# Designing a minibinder against HypA

The target is HypA, a hydrogenase maturation factor from a candidate division TA06 bacterium. Its site consists mostly of loops, with hydrophobic side chains and backbone groups available for hydrogen bonds.

Target sequence: MHELSIVENIVKVVCDKLEEVGADSRVSNVRLKVGKMSTAVPDCLQFYFEFLKKDTPLESASLDIVEVPVRGRCKQCGKEFEIGEPVFLCPSCSSFNIEITAGRELLVESIDVEE

Starting 94-residue binder: QNISEREAQQVVNQIFLYVPNPSEELKEALLQAFLEGGNERKIREVIRELEGYDISPYYMLESLEANLRHPAFSRLQKRAIRIFKRLFREVWGV

Structure prediction before any mutation:
Amino acid sequence: MHELSIVENIVKVVCDKLEEVGADSRVSNVRLKVGKMSTAVPDCLQFYFEFLKKDTPLESASLDIVEVPVRGRCKQCGKEFEIGEPVFLCPSCSSFNIEITAGRELLVESIDVEE
Amino acid sequence: QNISEREAQQVVNQIFLYVPNPSEELKEALLQAFLEGGNERKIREVIRELEGYDISPYYMLESLEANLRHPAFSRLQKRAIRIFKRLFREVWGV
Repeated sequence: MHELSIVENIVKVVCDKLEEVGADSRVSNVRLKVGKMSTAVPDCLQFYFEFLKKDTPLESASLDIVEVPVRGRCKQCGKEFEIGEPVFLCPSCSSFNIEITAGRELLVESIDVEE
Repeated sequence: QNISEREAQQVVNQIFLYVPNPSEELKEALLQAFLEGGNERKIREVIRELEGYDISPYYMLESLEANLRHPAFSRLQKRAIRIFKRLFREVWGV
């Protein structure tokens, strides 16, 4: 149900945006950024999108899911790095003092409309 | 031998980096449980409260397992992580 609520909100946000700008256009693509640390499962998001897009301006749209890798910054030495294995240690100075700077995203990055 | 506050805090920070917008009270509770030699009752209570956060148990378990293999963690830190992992599996049913 988590993914259902997410997709419901995505469809609502996109439709509200179209109404706001007065667009009578059909949507061809929705690009969604999903962080690797997100609990949202891409296959579930795709499944619910195919269901919920019916009878909306998104009916013929595709959902393009882009996974965002986990990135961190060391608060001790300032190095920024991608976190591949989920061990949160600085690769340069071995500090445990890490700030997560990317990888929790769940947002619509862009929408494409038919002219 | 008991884990130091510094080592326990490092383990708490590692666990809670995965938790979105964690309560400072919850982090402190886990720290105290580790300082008490791995007070399992208190650790279970913390883990139950984590159910209120949007957390993937798969990613949490993967992280805990990676930490257990990593040489940067001390023997006492790995003991604390091992207790937390076991109780996490029990409480979350994974």

The binder's first helix meets target Met37, Phe88, Phe96, Ile98 and Arg104, while its fourth helix gathers around target Pro86. All structures and outcomes here are model predictions, so experiments might show different effects on binding. Every substitution is in the binder, and each step is built on and compared with the best design so far.

1. Q: What do Y18N in helix 1 and N67Q in helix 4 do? A: They bring a large predicted gain, and both are carried forward. Tyr18 lies against target Met37, whereas the smaller Asn18 meets target Phe88. Position 67 only grazes target Pro86 and Val87 either way. A better fit at 18 is plausible, but neither substitution is tested alone.

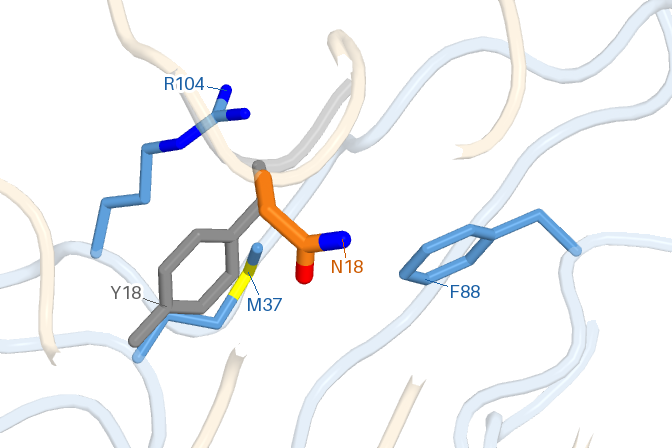
Y18N beside target Met37, Phe88 and Arg104, with the old side chain gray, the new orange and target residues blue. Only one of the repeated predictions is pictured each time, with dashes for its possible hydrogen bonds; the text follows the consensus of the predictions, so the two can differ.

2. Q: What follows from L17F in helix 1 with Y59K and A66W in helix 4? A: A predicted loss. Phe17 adds target Ile100 and Trp66 spreads over target Glu85 to Val87, but Lys59 trades tyrosine's broad packing for backbone hydrogen bonds to target Lys36 and Ser38. Binder Asn18 also leaves target Phe88, and binder Arg69 loses its salt bridge to target Glu85. These costs may outweigh the additions.

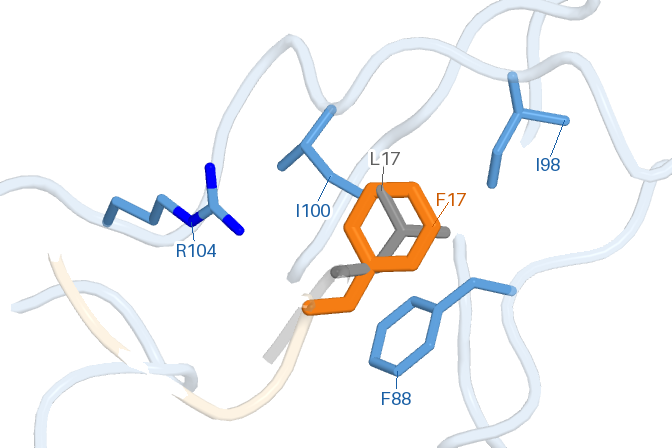
L17F with target Phe88, Ile98, Ile100 and Arg104.

3. Q: How do N18H and Q67R fare? A: Predicted binding is about level, so neither is kept. Histidine retains asparagine's contact with target Phe88, and arginine only brushes that loop, suggesting that its charge finds little use there.

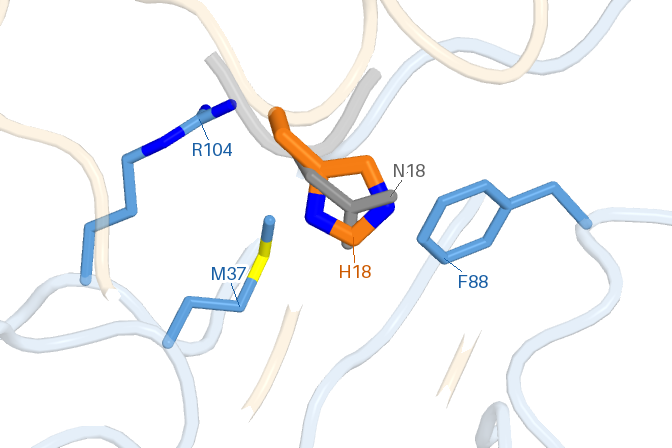
N18H near target Met37, Phe88 and Arg104.

4. Q: What about Y59S and E62I in helix 4, with A72F in the following loop? A: The predicted loss is large, and the binder cannot be placed reliably. Serine lacks the ring that Tyr59 lays against target Lys36, Met37, Val70 and Pro86, which is one possible cause among the three changes.

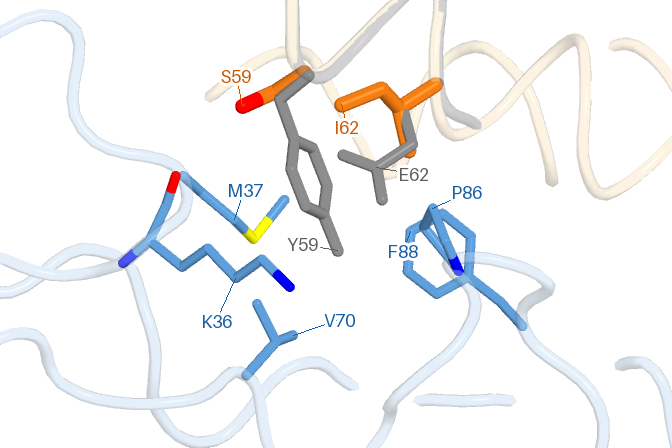
Y59S and E62I, overlaid on the earlier pose, with target Lys36, Met37, Val70, Pro86 and Phe88.

5. Q: Suppose a loop takes D54P and I55F, and helix 5 takes K85R? A: The prediction hardly moves, and none is adopted. Proline gives up Asp54's hydrogen bond to target Thr39, Phe55 skims target Met37 and Thr39, and position 85 makes no lasting contact. That hydrogen bond appears dispensable here.

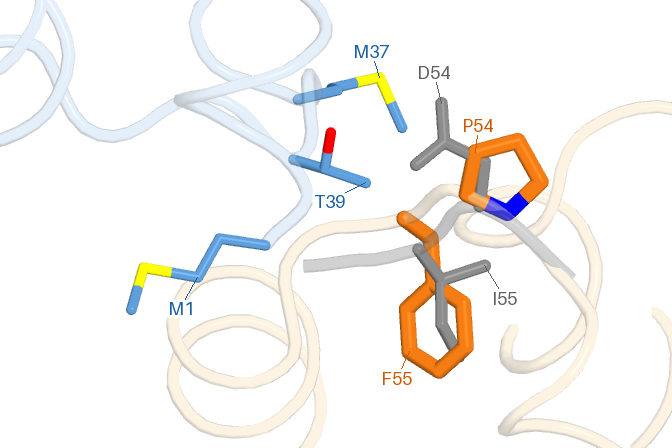
D54P and I55F beside target Met1, Met37 and Thr39.

6. Q: And the loop substitutions D54Y, I55S and F73E? A: A large predicted loss follows, with no dependable pose. Phe73 normally rests on target Val87 and Phe96, a nonpolar patch likely to suit a carboxylate poorly, though the other substitutions may contribute.

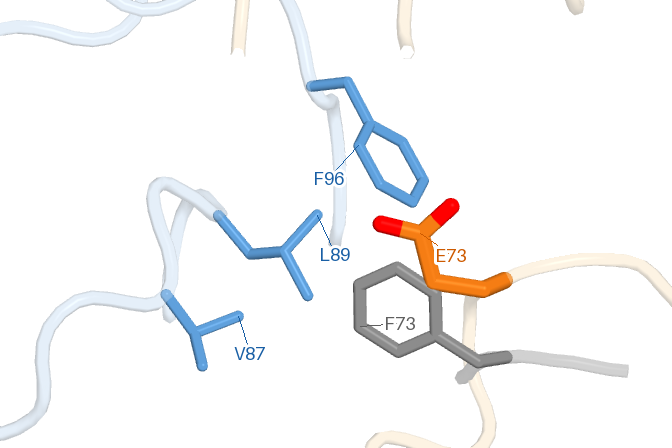
F73E with target Val87, Leu89 and Phe96.

7. Q: What happens with Q14H and N18G in helix 1, plus Y59F? A: They produce a large predicted loss. His14 preserves glutamine's hydrogen bond to the backbone of target Phe88, and Phe59 exchanges target Lys36 for Phe88. Gly18 loses its packing on Phe88 and may loosen the helix, but its share of the loss is unknown.

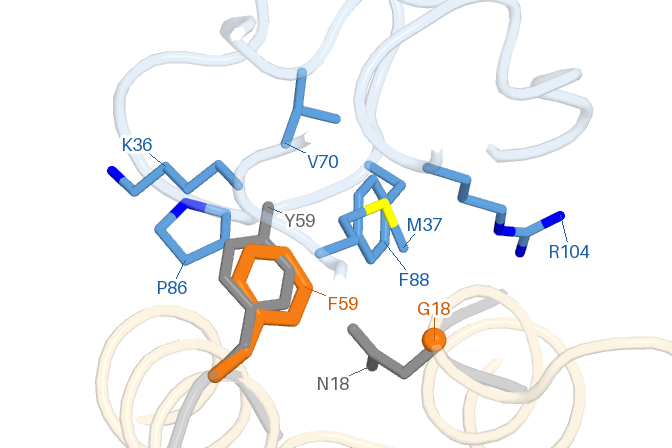
Y59F and N18G among target Lys36, Met37, Val70, Pro86, Phe88 and Arg104.

8. Q: Where do the loop substitutions N21E and I55V lead, together with Q67K? A: To a predicted gain, and all three are carried forward. Lys67 hydrogen-bonds to the backbone of target Pro86, which glutamine only grazes. Lysine's long, flexible arm suits reaching a carbonyl. Glu21 has no stable contact and Val55 stays marginal at target Thr39, so the new bond is a likely but unproven explanation.

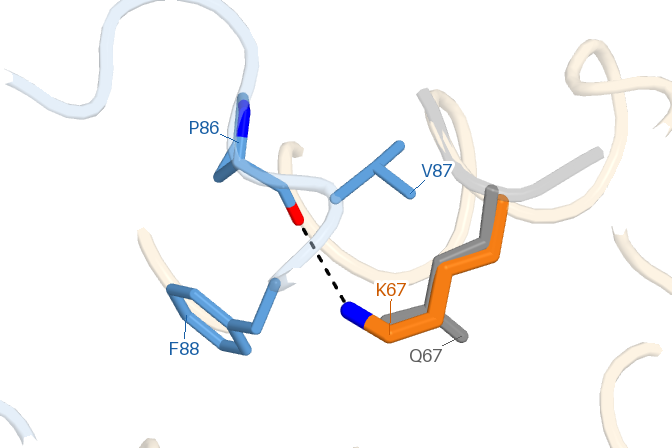
Q67K beside target Pro86, Val87 and Phe88.

9. Q: How does this design respond to N18Q, Y59D and S63T? A: With a large predicted loss and no trustworthy placement. Aspartate replaces a broad packing ring with a short, charged group. In the same helix, threonine's extra methyl might disturb Ser63's hydrogen bond to the backbone of target Pro86.

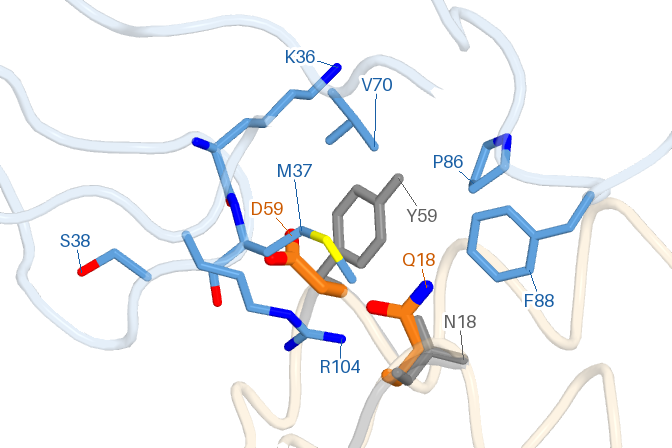
Y59D and N18Q, overlaid on the earlier pose, with target residues including Met37, Pro86 and Phe88.

10. Q: What do L17K and V55L do? A: The result is a predicted loss. Leu17 nestles against target Phe88, Ile98 and Ile100. Lysine keeps Phe88 and bonds to the backbone of Ile98, but gives up packing with both isoleucines. Since position 55 remains peripheral, lost hydrophobic contact is the likelier cause.

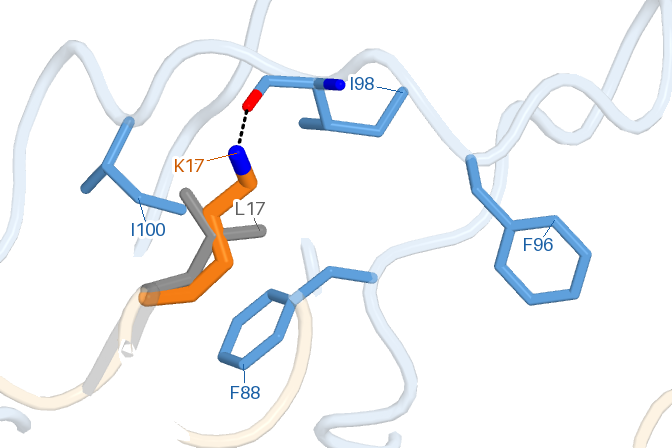
L17K near target Phe88, Phe96, Ile98 and Ile100.

11. Q: What of L17A, N18V and V55I together? A: A loss is predicted. Ala17 falls short of target Ile98 and Ile100, while Ile55 only brushes target Thr39. Val18 keeps target Phe88 and adds a bond from its backbone to target Arg104, apparently too little to compensate.

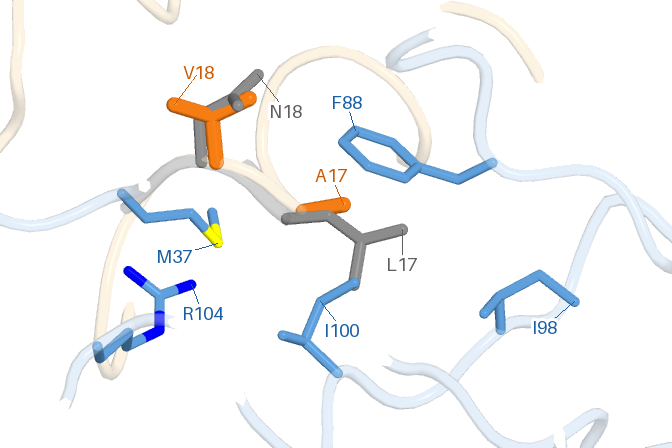
L17A and N18V with target Met37, Phe88, Ile98, Ile100 and Arg104.

12. Q: How do Q10Y in helix 1 and A66W in helix 4 compare? A: They give a predicted loss. The larger rings meet the same partners as before: target Phe96 for position 10, and target Glu85 and Pro86 for position 66. Some packing is even added elsewhere, so the contacts do not explain this result.

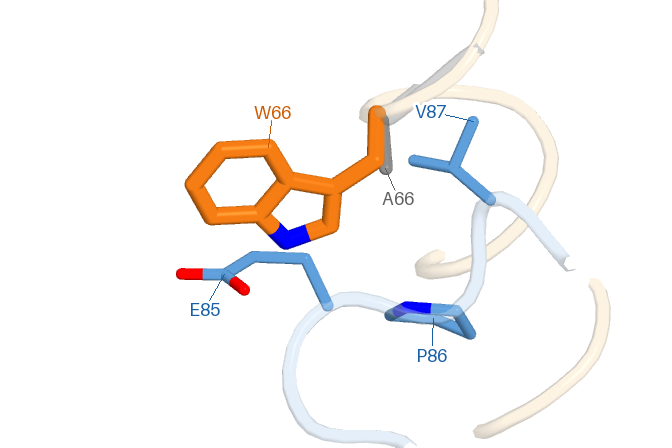
A66W beside target Glu85, Pro86 and Val87.

13. Q: What if L17F is paired with Y59F? A: The pair brings a large predicted loss. Phe17 keeps leucine's partners, Phe59 shifts from target Lys36 to Phe88, and binder Asn18 loses its contact with that same Phe88. Crowding around this target ring is possible, though the contacts leave the size of the loss unexplained.

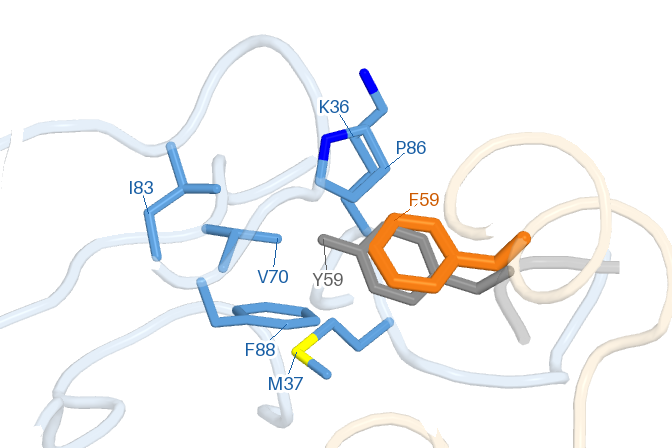
Y59F with target Lys36, Met37, Val70, Ile83, Pro86 and Phe88.

14. Q: And L17M, S56K and Y59L? A: A large loss is predicted, and the pose becomes uncertain. Loop residue Ser56 originally sits against target Thr39, where lysine may be too bulky. The packing side chains at 17 and 59 change shape too, so no single cause emerges.

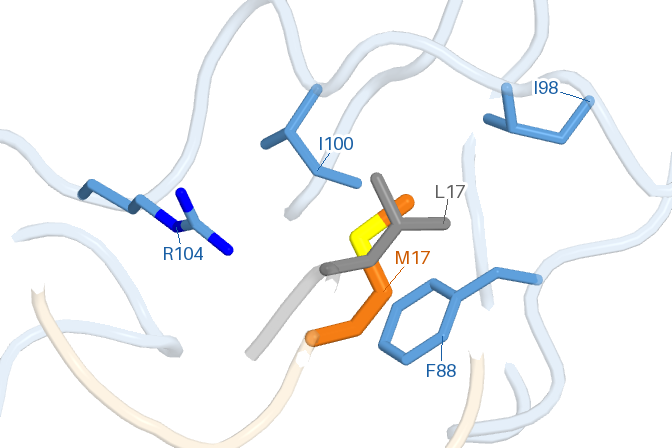
L17M near target Phe88, Ile98, Ile100 and Arg104.

15. Q: What comes of Q10Y, S63V and H70Y? A: A large predicted loss, without a reliable pose to inspect. Valine lacks the hydroxyl that Ser63 can offer the backbone of target Pro86, and tyrosine may fit poorly where loop residue His70 meets target Val87. Tyr10 could also contribute.

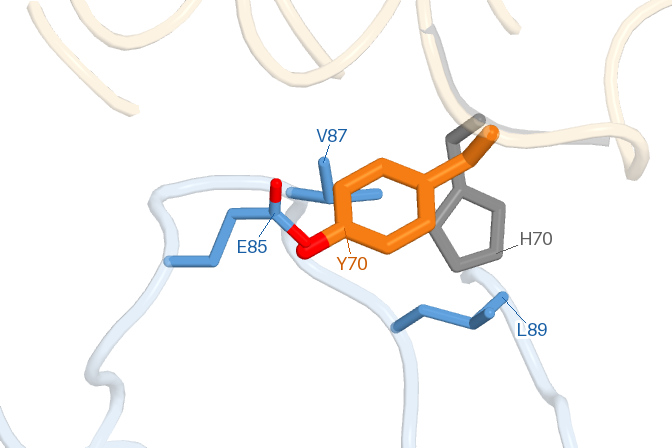
H70Y, overlaid on the earlier pose, with target Glu85, Val87 and Leu89.

16. Q: How does Q14S with Y59F turn out? A: Predicted binding is essentially unchanged, and neither is kept. Ser14 bonds to the target backbone at Val87 instead of Phe88, while Phe59 retains all of tyrosine's packing partners. The tyrosine hydroxyl thus seems optional here, suggesting that the losses in steps 7 and 13 depend on the accompanying substitutions.

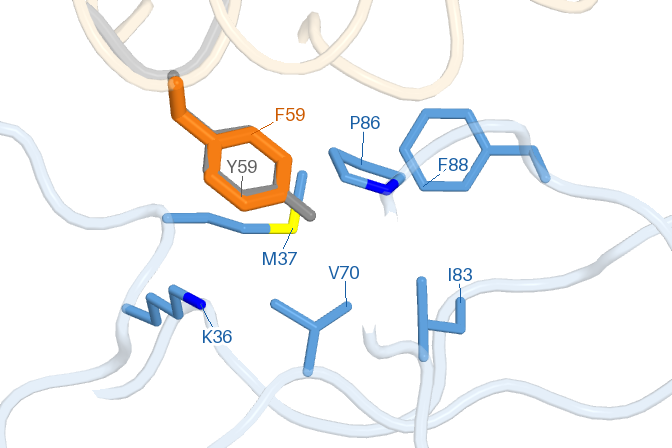
Y59F among target Lys36, Met37, Val70, Ile83, Pro86 and Phe88.

17. Q: What does L17A do alongside K85R? A: Together they give a predicted loss. Alanine again loses target Ile98 and Ile100, although its backbone still bonds to target Arg104. Arg85 has no persistent contact and is tolerated in step 5, which points to leucine's missing bulk as the cause.

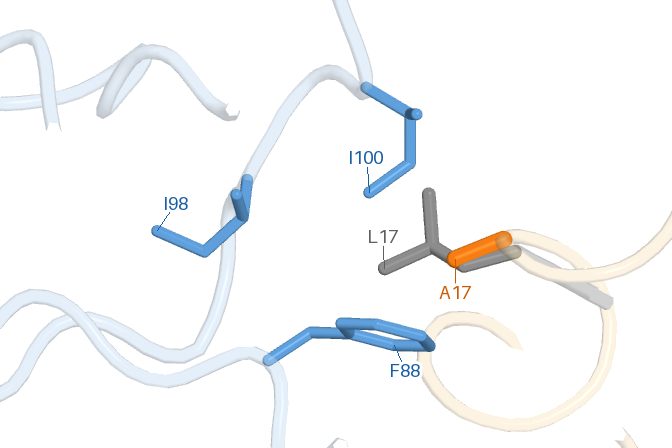
L17A beside target Phe88, Ile98 and Ile100.

18. Q: What about K67Y with A72L? A: The outcome is a predicted loss. Tyr67 leans on target Val87 and Leu72 on target Leu89, but lysine's bond to target Pro86 disappears. Binder Leu17 and Phe73 also lose target Ile100 and Val87, respectively. The new packing seems a poor exchange.

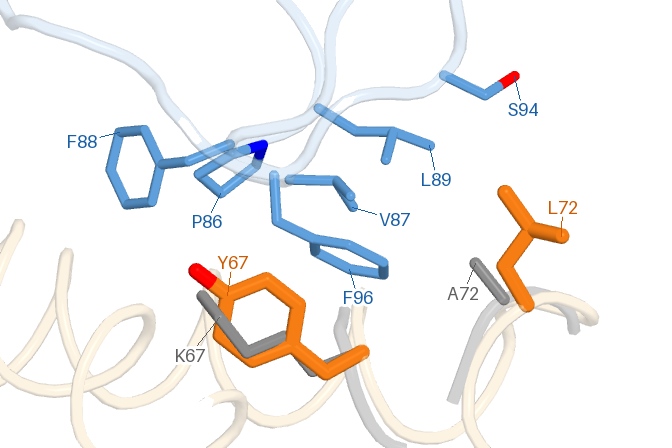
K67Y and A72L with target Pro86, Val87, Phe88, Leu89, Ser94 and Phe96.

19. Q: How do E62D and F73Y fare? A: Neither a clear gain nor a clear loss is predicted, so they are set aside. The shorter Asp62 scarcely reaches target Pro86. Tyr73 keeps a ring on target Phe96 and replaces packing on target Val87 with a hydrogen bond to its backbone. The effects may be small or may cancel.

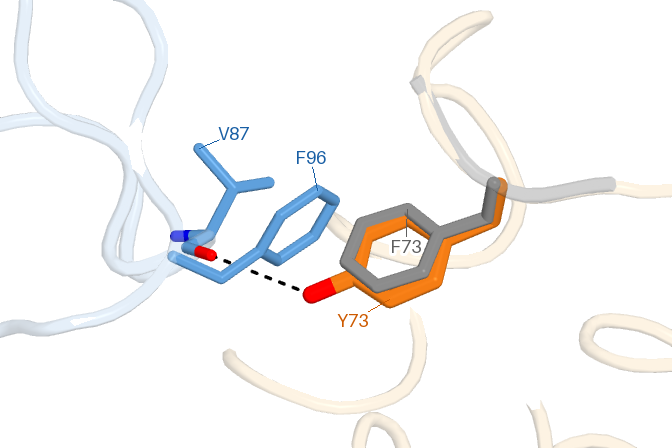
F73Y near target Val87 and Phe96.

The best design overall comes from step 8. It carries Y18N, N21E, I55V and N67K relative to the start, with a large predicted gain and a confidently modelled interface.

Final sequence: QNISEREAQQVVNQIFLNVPEPSEELKEALLQAFLEGGNERKIREVIRELEGYDVSPYYMLESLEAKLRHPAFSRLQKRAIRIFKRLFREVWGV

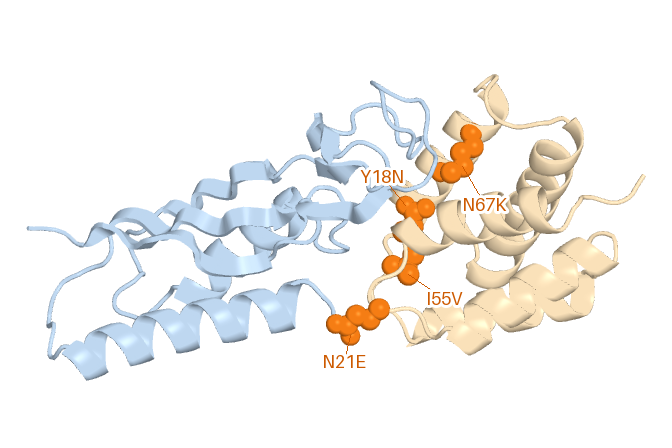
The final complex, with the target pale blue, the binder pale orange and side chains that differ from the start as orange spheres.

What, then, does this target want? In binder helix 1, the predictions favor leucine at 17 against target Phe88, Ile98 and Ile100. They favor asparagine at 18, with histidine tolerated, and glutamine or serine at 14 to bond with the target backbone.

In helix 4, they favor an aromatic ring at 59 across target Lys36, Met37, Val70 and Pro86, with binder Ser63 and Lys67 bonding to that proline's backbone. Position 66 is best left small, and binder Arg69 pairs with target Glu85. In the following loop, phenylalanine or tyrosine at 73 covers target Phe96.

The predictions discourage replacing binder Leu17 or Ser63, removing the ring at 59, placing tryptophan at 66 or putting a negative charge at 73. These preferences are inferred from grouped substitutions, which repeatedly show that a new contact need not bring a predicted gain.